Target, a virulence factor domain-containing protein from Alcaligenaceae: MMYTITLQDPPSDTPERARSDAEHRFQRTLERALGGPENVIAAYRAWQTAEETSEAEMSDEDMAMAKKWFAAASRARNDGLRDLGETEAWFEVRLAK

Starting nanobody, numbered sequentially along the chain: EVQLLESGGGEVQPGGSLRLSCAASGFILEMVAMSWYRQAPGKQREWVSVIRPGGITKYAESVKGRFTISRDNAKNTLYLQMSSLRAEDTAVYYCARVPTLSDYDDVRSWGQGTLVTVKP

Here is the predicted structure of the unmutated complex.
Amino acid sequence: MMYTITLQDPPSDTPERARSDAEHRFQRTLERALGGPENVIAAYRAWQTAEETSEAEMSDEDMAMAKKWFAAASRARNDGLRDLGETEAWFEVRLAK
Amino acid sequence: EVQLLESGGGEVQPGGSLRLSCAASGFILEMVAMSWYRQAPGKQREWVSVIRPGGITKYAESVKGRFTISRDNAKNTLYLQMSSLRAEDTAVYYCARVPTLSDYDDVRSWGQGTLVTVKP
């Protein structure tokens, strides 16, 4: 299974190269923090479960993985957006079907 | 069990202000995206604002500059500060838990709603 990163809502005059660079920085930082693309997918799925259900329904292991995702994504967001200034932009993660 | 409980609705004069609250339980509000929606009588429910992890906010054009979404992570509570209210802002307002890193605004959980009435 693969995943894609898409920068959403960038400033209206953002060049395609800047969008692509931001997406690559986000992805590389995320993969470094979590230990590769397979681990990114696993952490994202645990975090999706946390979004879809309650804390009481999650194992301690799944919750820890969701928190790893949260921390890694926060770092990756900061790194990805570093050249865009103040913005409403955000990174969308989509898993392949 | 996930629960969202809105409060703070009421009647207000045009140009007035209200602060809506949404107390959340069963999940960590800081880790997810949260939105406000509203539904005026006879109309479809419409998106108002979102706050994402990291504090990234976005607003519908009709409320930009007048409404501010925020949250208090220690209280696990979402807020909507509304100012310069107009008659067209009259609606039932809902808080909602939404997908954080997706372009879908599929709502995961809804609150019960709180009525805001801006007097003519």

All structures and binding outcomes here are predictions from modeled complexes, not measurements.

Trial 1. Is binding predicted to be tighter or looser after the nanobody mutations Met31→Val + Lys58→His + Ser102→Leu?

Result: Looser, so the starting design remains the incumbent, the best so far. The mutations fall in CDR1, CDR2 and CDR3 respectively, the nanobody's three binding loops. Neither design can be placed reliably on the target, so contacts cannot explain the decline.

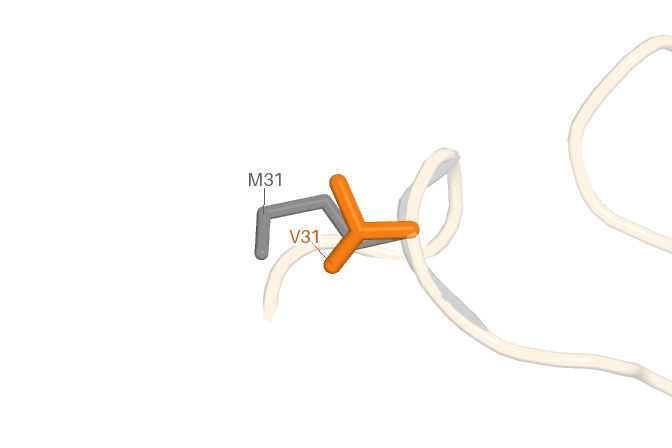
Met31→Val, with the old binder laid onto the new pose, the old side chain gray and the new one orange; target residues, blue in close-ups, are too distant to be drawn here. In every panel, a dashed line is a polar contact in that particular model; the text counts only contacts that most of the models share.

Trial 2. Does the Glu30→Val + Thr100→Lys + Arg108→Asn variant gain or lose predicted affinity?

Result: It loses predicted affinity. CDR1 gives up a negative charge, while CDR3 acquires a positive charge at one position and sheds one at another. With the pose still uncertain, no single mutation can be blamed.

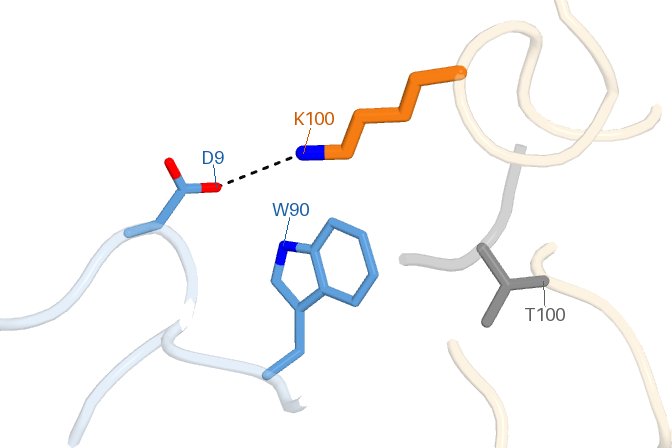
Thr100→Lys near target Asp9 and Trp90, with the old binder laid onto the new pose.

Trial 3. Is the Arg97→Lys variant expected to bind worse than the incumbent?

Result: No, they're comparable, and the incumbent stays. This conservative CDR3 swap preserves a long, positively charged side chain, which may be why little changes. The binding geometry remains unresolved.

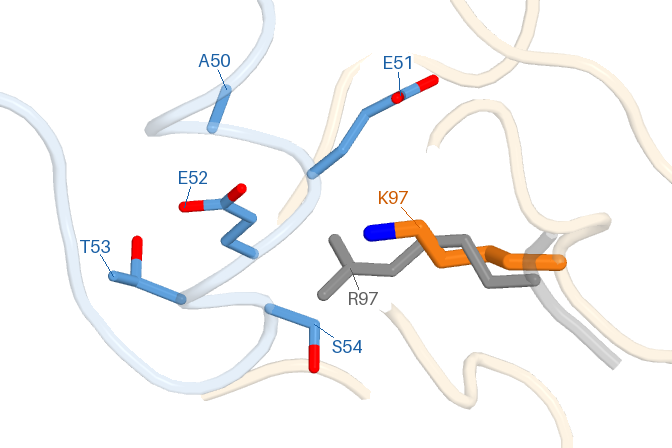
Arg97→Lys beside the target stretch from Ala50 to Ser54.

Trial 4. Tighter or looser modeled binding after Thr100→Pro + Asp103→Ser + Arg108→Gln?

Result: Looser. All three mutations lie in CDR3, where proline restricts the backbone and the other two remove charges. Either effect could matter, but there is no trustworthy pose to judge from.

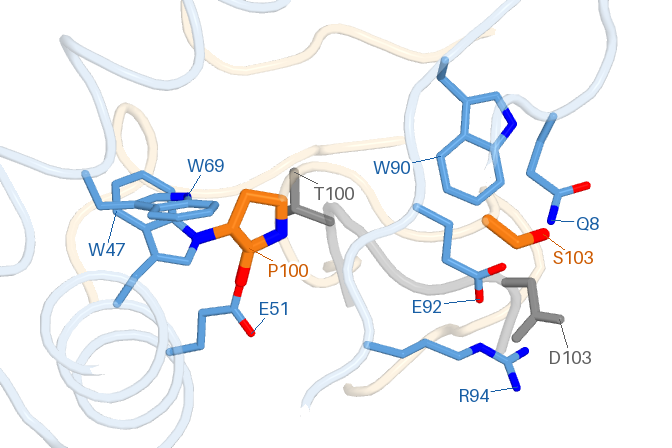
Thr100→Pro + Asp103→Ser, with target residues including Trp47, Glu51, Trp90 and Glu92.

Trial 5. Does computed affinity rise or fall with Gly26→His + Arg52→Lys + Thr100→Arg?

Result: It falls. CDR1 loses a flexible glycine, CDR2 trades one basic residue for another, and CDR3 takes on a long, charged side chain. The placement is again doubtful. Each variant replacing Thr100 has fared worse, though always with other mutations present.

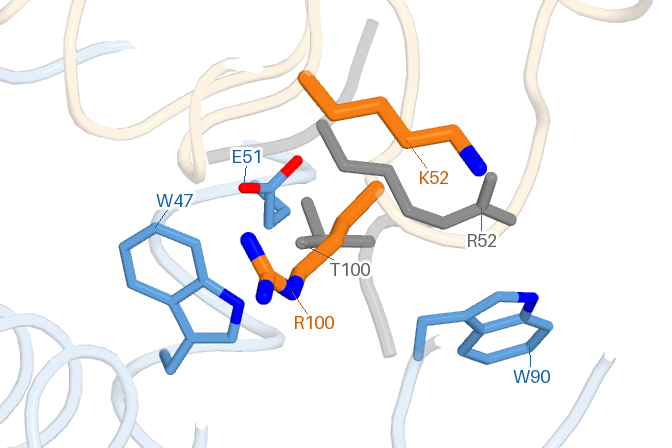
Arg52→Lys + Thr100→Arg, shown with target Trp47, Glu51 and Trp90.

Trial 6. Is Tyr104→Arg predicted to make a worse binder than the incumbent?

Result: Yes, worse. An aromatic ring in CDR3 gives way to a flexible, positive side chain. This lone mutation shows that tyrosine is preferred to arginine here, although the modeled complexes are too uncertain to say why.

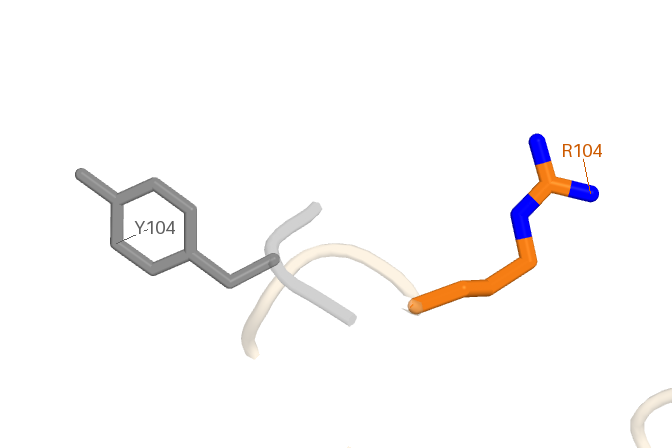
Tyr104→Arg, with the old binder laid onto the new pose and no target residue near enough to draw.

Trial 7. Should we expect tighter or looser binding from Ile28→Lys + Glu30→Tyr + Pro53→Tyr?

Result: Looser, and the starting design is still the incumbent. CDR1 becomes more positive, and CDR2 exchanges a rigid proline for a bulky aromatic residue. Without a dependable pose, the cause stays open.

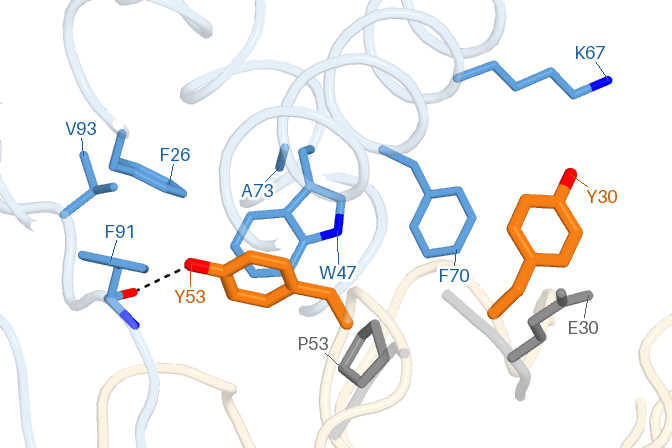
Glu30→Tyr + Pro53→Tyr, with target residues including Trp47, Lys67 and Phe70.

Trial 8. Does the Ile56→Pro variant gain or lose modeled affinity?

Result: It gains, and becomes the incumbent. The nanobody now has a credible position on the target, with Pro56 in CDR2 resting against target Arg77 and Trp90. Proline's compact ring suits the flat surface of a tryptophan, and its restricted backbone may also steady the loop. Ile56 has no reliable contacts for comparison.

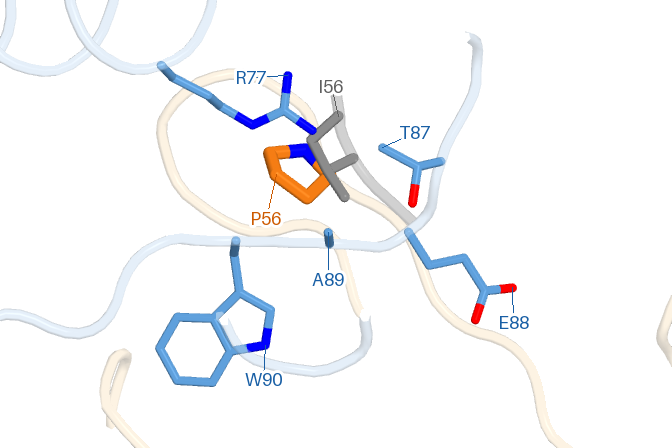
Ile56→Pro beside target Arg77 and the stretch from Thr87 to Trp90.

Trial 9. Tighter or looser predicted binding after Leu101→Ser?

Result: Far tighter, and Ser101 joins Pro56 in the incumbent. Leu101, in CDR3, only grazes target Tyr44, Gln48, Trp90, Glu92 and Val93. Serine instead hydrogen-bonds to Glu92, as does the backbone of neighboring binder Ser102, while binder Arg97 loses its hydrogen bond to the backbone of target Ala50. Removing a poorly seated leucine plausibly lets the loop settle against this acidic spot on the target's strand.

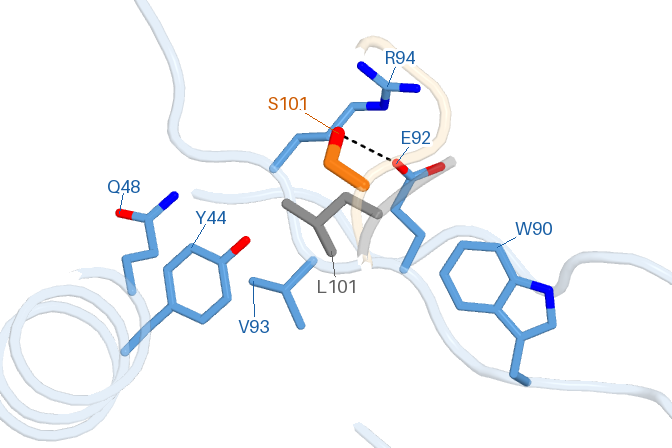
Leu101→Ser, with target residues including Tyr44, Gln48, Trp90 and Glu92.

Trial 10. Is the Val32→Phe + Pro99→Arg + Arg108→Leu variant modeled as binding worse than the incumbent?

Result: No, it's better, and all three mutations carry forward. In CDR1, Val32 meets only target Glu51, whereas the larger Phe32 also covers Trp47 and Ala50. In CDR3, Pro99 scarcely reaches Glu51, but Arg99 forms a salt bridge with target Glu52. Leu108 lies against Glu51, where Arg108 merely skims both glutamates.

Binder Arg97 also regains its bond to the Ala50 backbone and leans on Glu51, while binder Lys58 loses its packing against target Asp9. Fuller coverage of the helix and a well-placed positive charge probably help, but the mutations' separate shares are unknown.

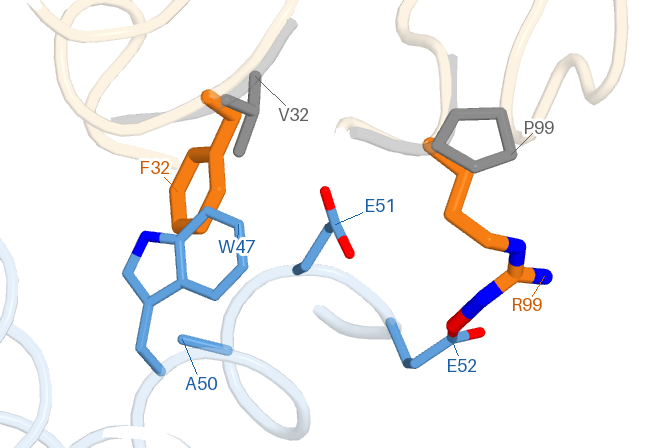
Val32→Phe + Pro99→Arg beside target Trp47, Ala50, Glu51 and Glu52.

Trial 11. Does Pro56→Tyr tighten or loosen computed binding?

Result: It loosens it, so Pro56 stays. Tyrosine keeps the contact with target Arg77 but exchanges Trp90 for Leu81. Since proline outperforms both isoleucine and tyrosine, this position seems to reward its particular fit against Trp90, or its backbone constraint, more than hydrophobic bulk.

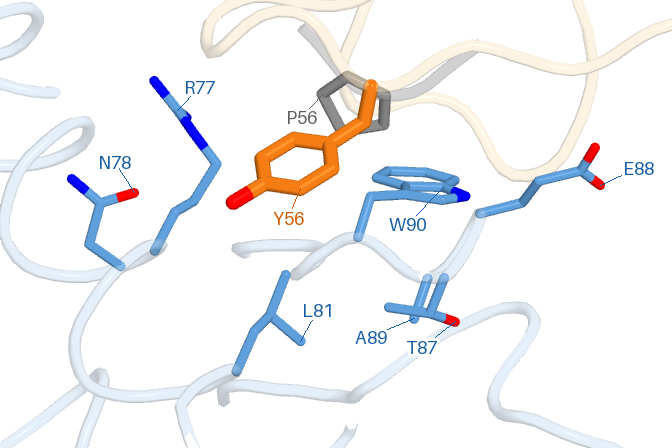
Pro56→Tyr, with target residues including Arg77, Leu81 and Trp90.

Trial 12. Is predicted affinity gained or lost with Phe27→His?

Result: Neither; it is essentially unchanged, and Phe27 is retained. The CDR1 phenylalanine only brushes target Glu55, while histidine settles against Glu51. Meanwhile, binder Arg97 loses its packing with Glu51 and its hydrogen bonds to the backbone of target Ala50 and Thr53. The gain and the losses may roughly cancel.

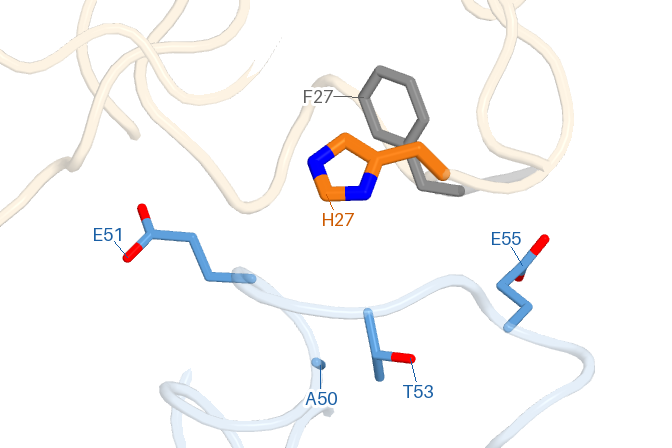
Phe27→His, shown with target Ala50, Glu51, Thr53 and Glu55.

Trial 13. Is the Arg52→Thr variant expected to bind less well than the incumbent?

Result: Yes, less well. Arg52 in CDR2 lies against target Trp90, whereas threonine makes no lasting contact with the target. Arginine's long chain and flat, charged tip are well suited to an aromatic ring, and threonine is probably too short to substitute.

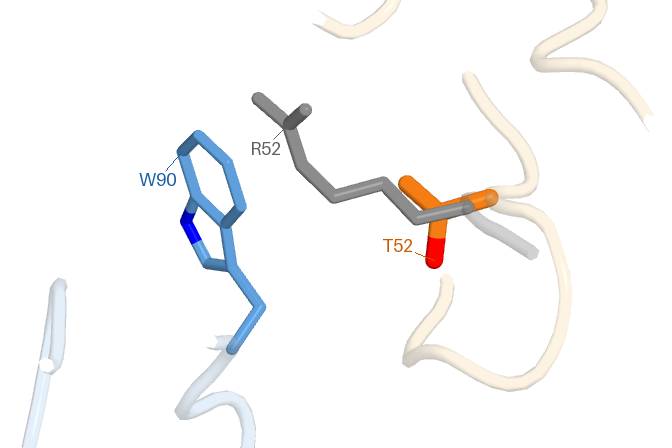
Arg52→Thr, shown with target Trp90.

Trial 14. Tighter or looser modeled binding after Gly54→Ala?

Result: Neither, really, so the incumbent keeps glycine. Gly54 in CDR2 has only a glancing contact with target Arg77, and alanine rests against target Ser74. There appears to be room for a methyl group, but little reward for adding one.

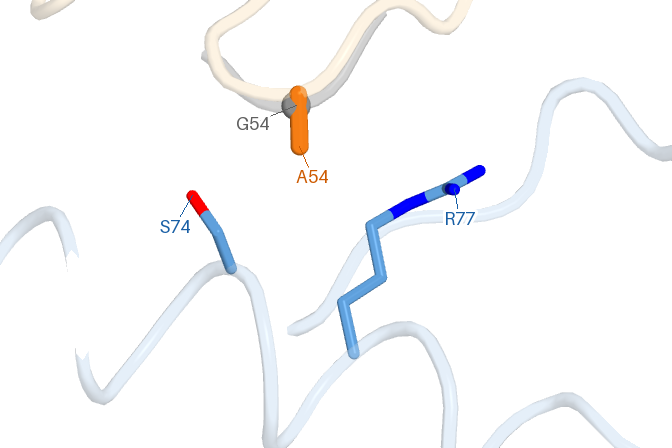
Gly54→Ala near target Ser74 and Arg77.

Trial 15. Does the Val98→Leu + Arg99→Gly + Leu108→Val variant gain or lose computed affinity?

Result: It loses a great deal. In CDR3, Arg99's salt bridge to target Glu52 disappears, leaving glycine in faint contact with Glu51. Leu98 loses valine's marginal contact with Glu51, although Val108 still sits against that residue.

The effects spread: binder Met31 parts from target Lys67, binder Phe32 from target Trp47, and binder Arg97 loses its bond to the target's Ala50 backbone. Losing a charge pair while making the loop more flexible is a plausible cause, though Arg99→Gly is not tested alone.

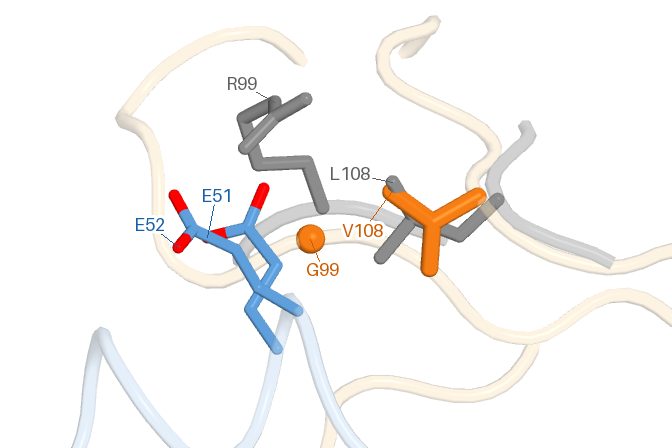
Arg99→Gly + Leu108→Val beside target Glu51 and Glu52.

Trial 16. Is predicted binding worse than the incumbent's after Ile28→Arg + Glu30→Asp + Arg99→Phe?

Result: Yes, far worse. In the incumbent, Ile28 and Glu30 of CDR1 lie against target Glu55 and Phe70 respectively, and Arg99 pairs with target Glu52. The variant can no longer be positioned with confidence, so its contacts are unknown. Phenylalanine, like glycine, cannot form a salt bridge, which again suggests that Arg99 matters, but the CDR1 mutations may share the blame.

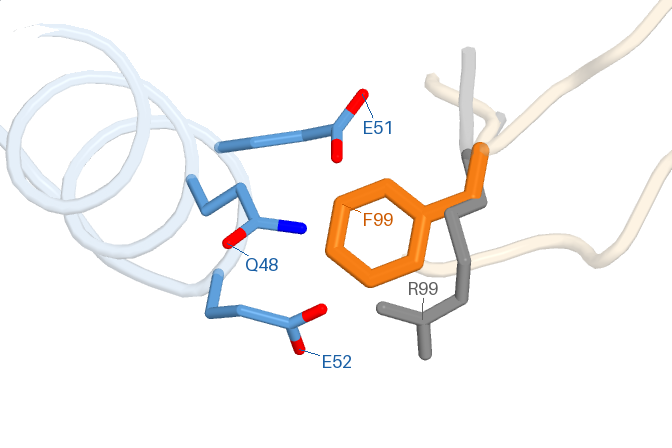
Arg99→Phe near target Gln48, Glu51 and Glu52, with the variant laid onto the earlier design's pose.

Trial 17. Is binding expected to be tighter or looser with Arg52→Ala?

Result: Looser. Alanine gives up arginine's contact with target Trp90 and finds no stable replacement, and neighboring binder Pro53 loses its packing against target Phe70. Two short side chains, one polar and one nonpolar, have now done worse here, suggesting that arginine's reach or charge is what counts.

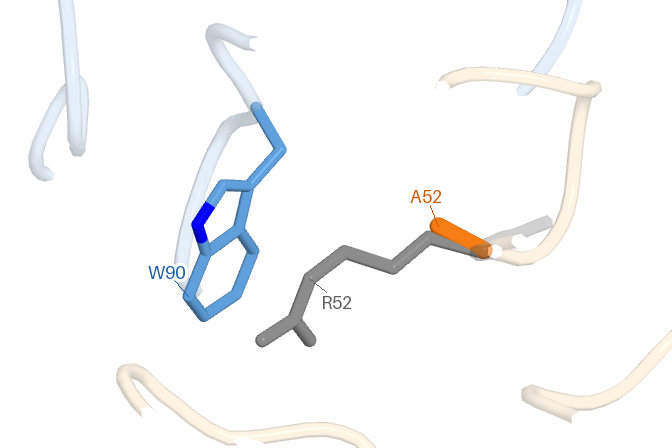
Arg52→Ala, shown with target Trp90.

Trial 18. Does Thr57→Tyr raise or lower modeled affinity?

Result: Neither, and Thr57 stays. This CDR2 threonine just skims Glu88 in a target loop, and tyrosine adds only an equally faint touch on target Glu86. The position seems peripheral, leaving a larger ring little to bury itself against.

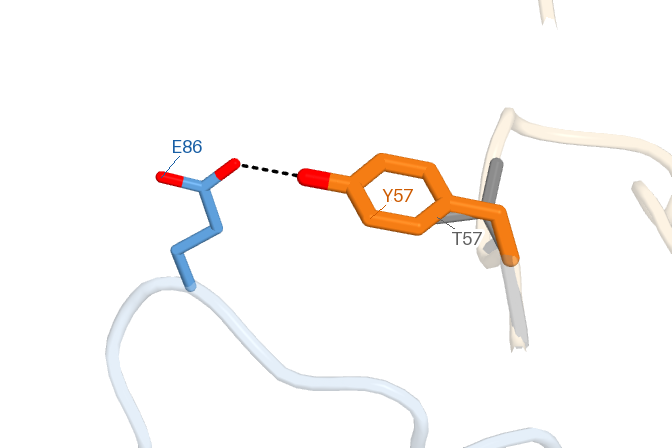
Thr57→Tyr near target Glu86.

Trial 19. Is the Ser101→Ile variant predicted to bind worse than the incumbent?

Result: No, they're comparable, and Ser101 is kept. In the current incumbent, serine makes only light contact with target Trp90 and Glu92, and isoleucine does the same. Binder Arg99, Thr100 and Ser102 gain packing against target Glu52, Trp90 and Gln8 respectively, while binder Arg97 loses its packing against target Glu51.

A hydroxyl at position 101 therefore looks dispensable in this background. Serine's large advantage over leucine may reflect leucine's particular shape or the earlier loop sequence, rather than a need for polarity.

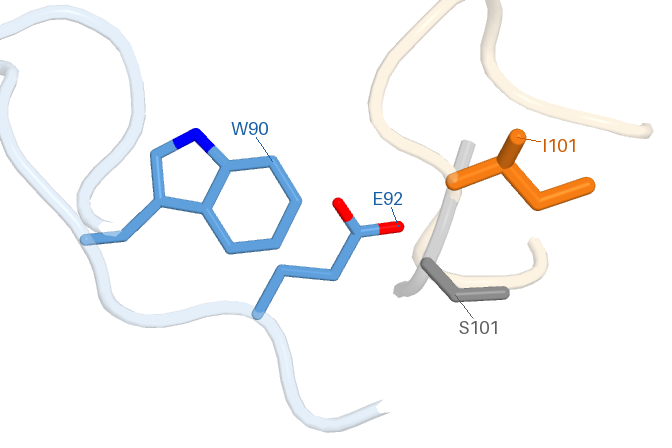
Ser101→Ile beside target Trp90 and Glu92.

Which design comes out best overall?

It is the incumbent from trial 10, carrying Val32→Phe + Ile56→Pro + Pro99→Arg + Leu101→Ser + Arg108→Leu. It is predicted to bind far better than the start, with a confidently modeled interface.

Final sequence: EVQLLESGGGEVQPGGSLRLSCAASGFILEMFAMSWYRQAPGKQREWVSVIRPGGPTKYAESVKGRFTISRDNAKNTLYLQMSSLRAEDTAVYYCARVRTSSDYDDVLSWGQGTLVTVKP

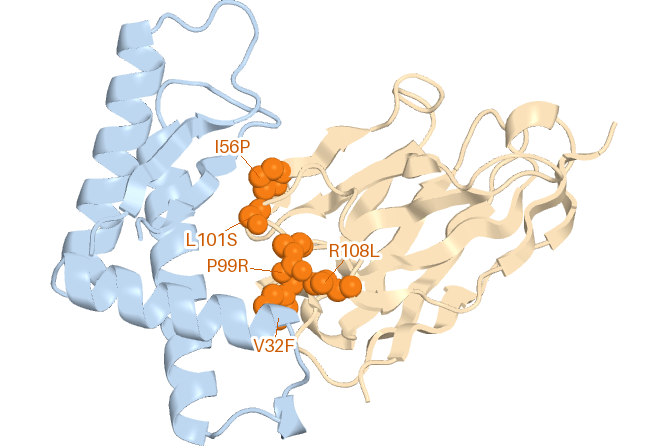
The whole final complex, with the target pale blue, the binder pale orange and side chains that differ from the start as orange spheres.

What does this target want from a binder?

The predictions favor close coverage of the target's acidic helix, from Trp47 to Glu52. The preferred binder combination is aromatic Phe32 against Trp47, Ala50 and Glu51, positive Arg99 paired with Glu52, and aliphatic Leu108 against Glu51, though these are supported only as a group. Binder Thr100 contacts Trp47 and hydrogen-bonds to Glu51, while binder Arg97 donates hydrogen bonds to the target backbone.

At target Trp90, single mutations give clearer evidence: the predictions favor a long arginine at binder position 52 and a compact proline at 56. Around these sites, binder Glu30, Met31 and Pro53 gather against target Phe70, binder Gly26 and Ile28 engage target Glu55, and binder Lys58 forms a salt bridge with target Asp9 in the final model. Near target Glu92, position 101 does well with serine and, in the final background, about equally well with isoleucine.

The predictions argue against short side chains at binder position 52, isoleucine or tyrosine at 56, leucine at 101, arginine at 104, and combinations that remove Arg99 or Thr100. Histidine at 27, alanine at 54 and tyrosine at 57 are tolerated, but their added contacts bring no clear gain in predicted affinity.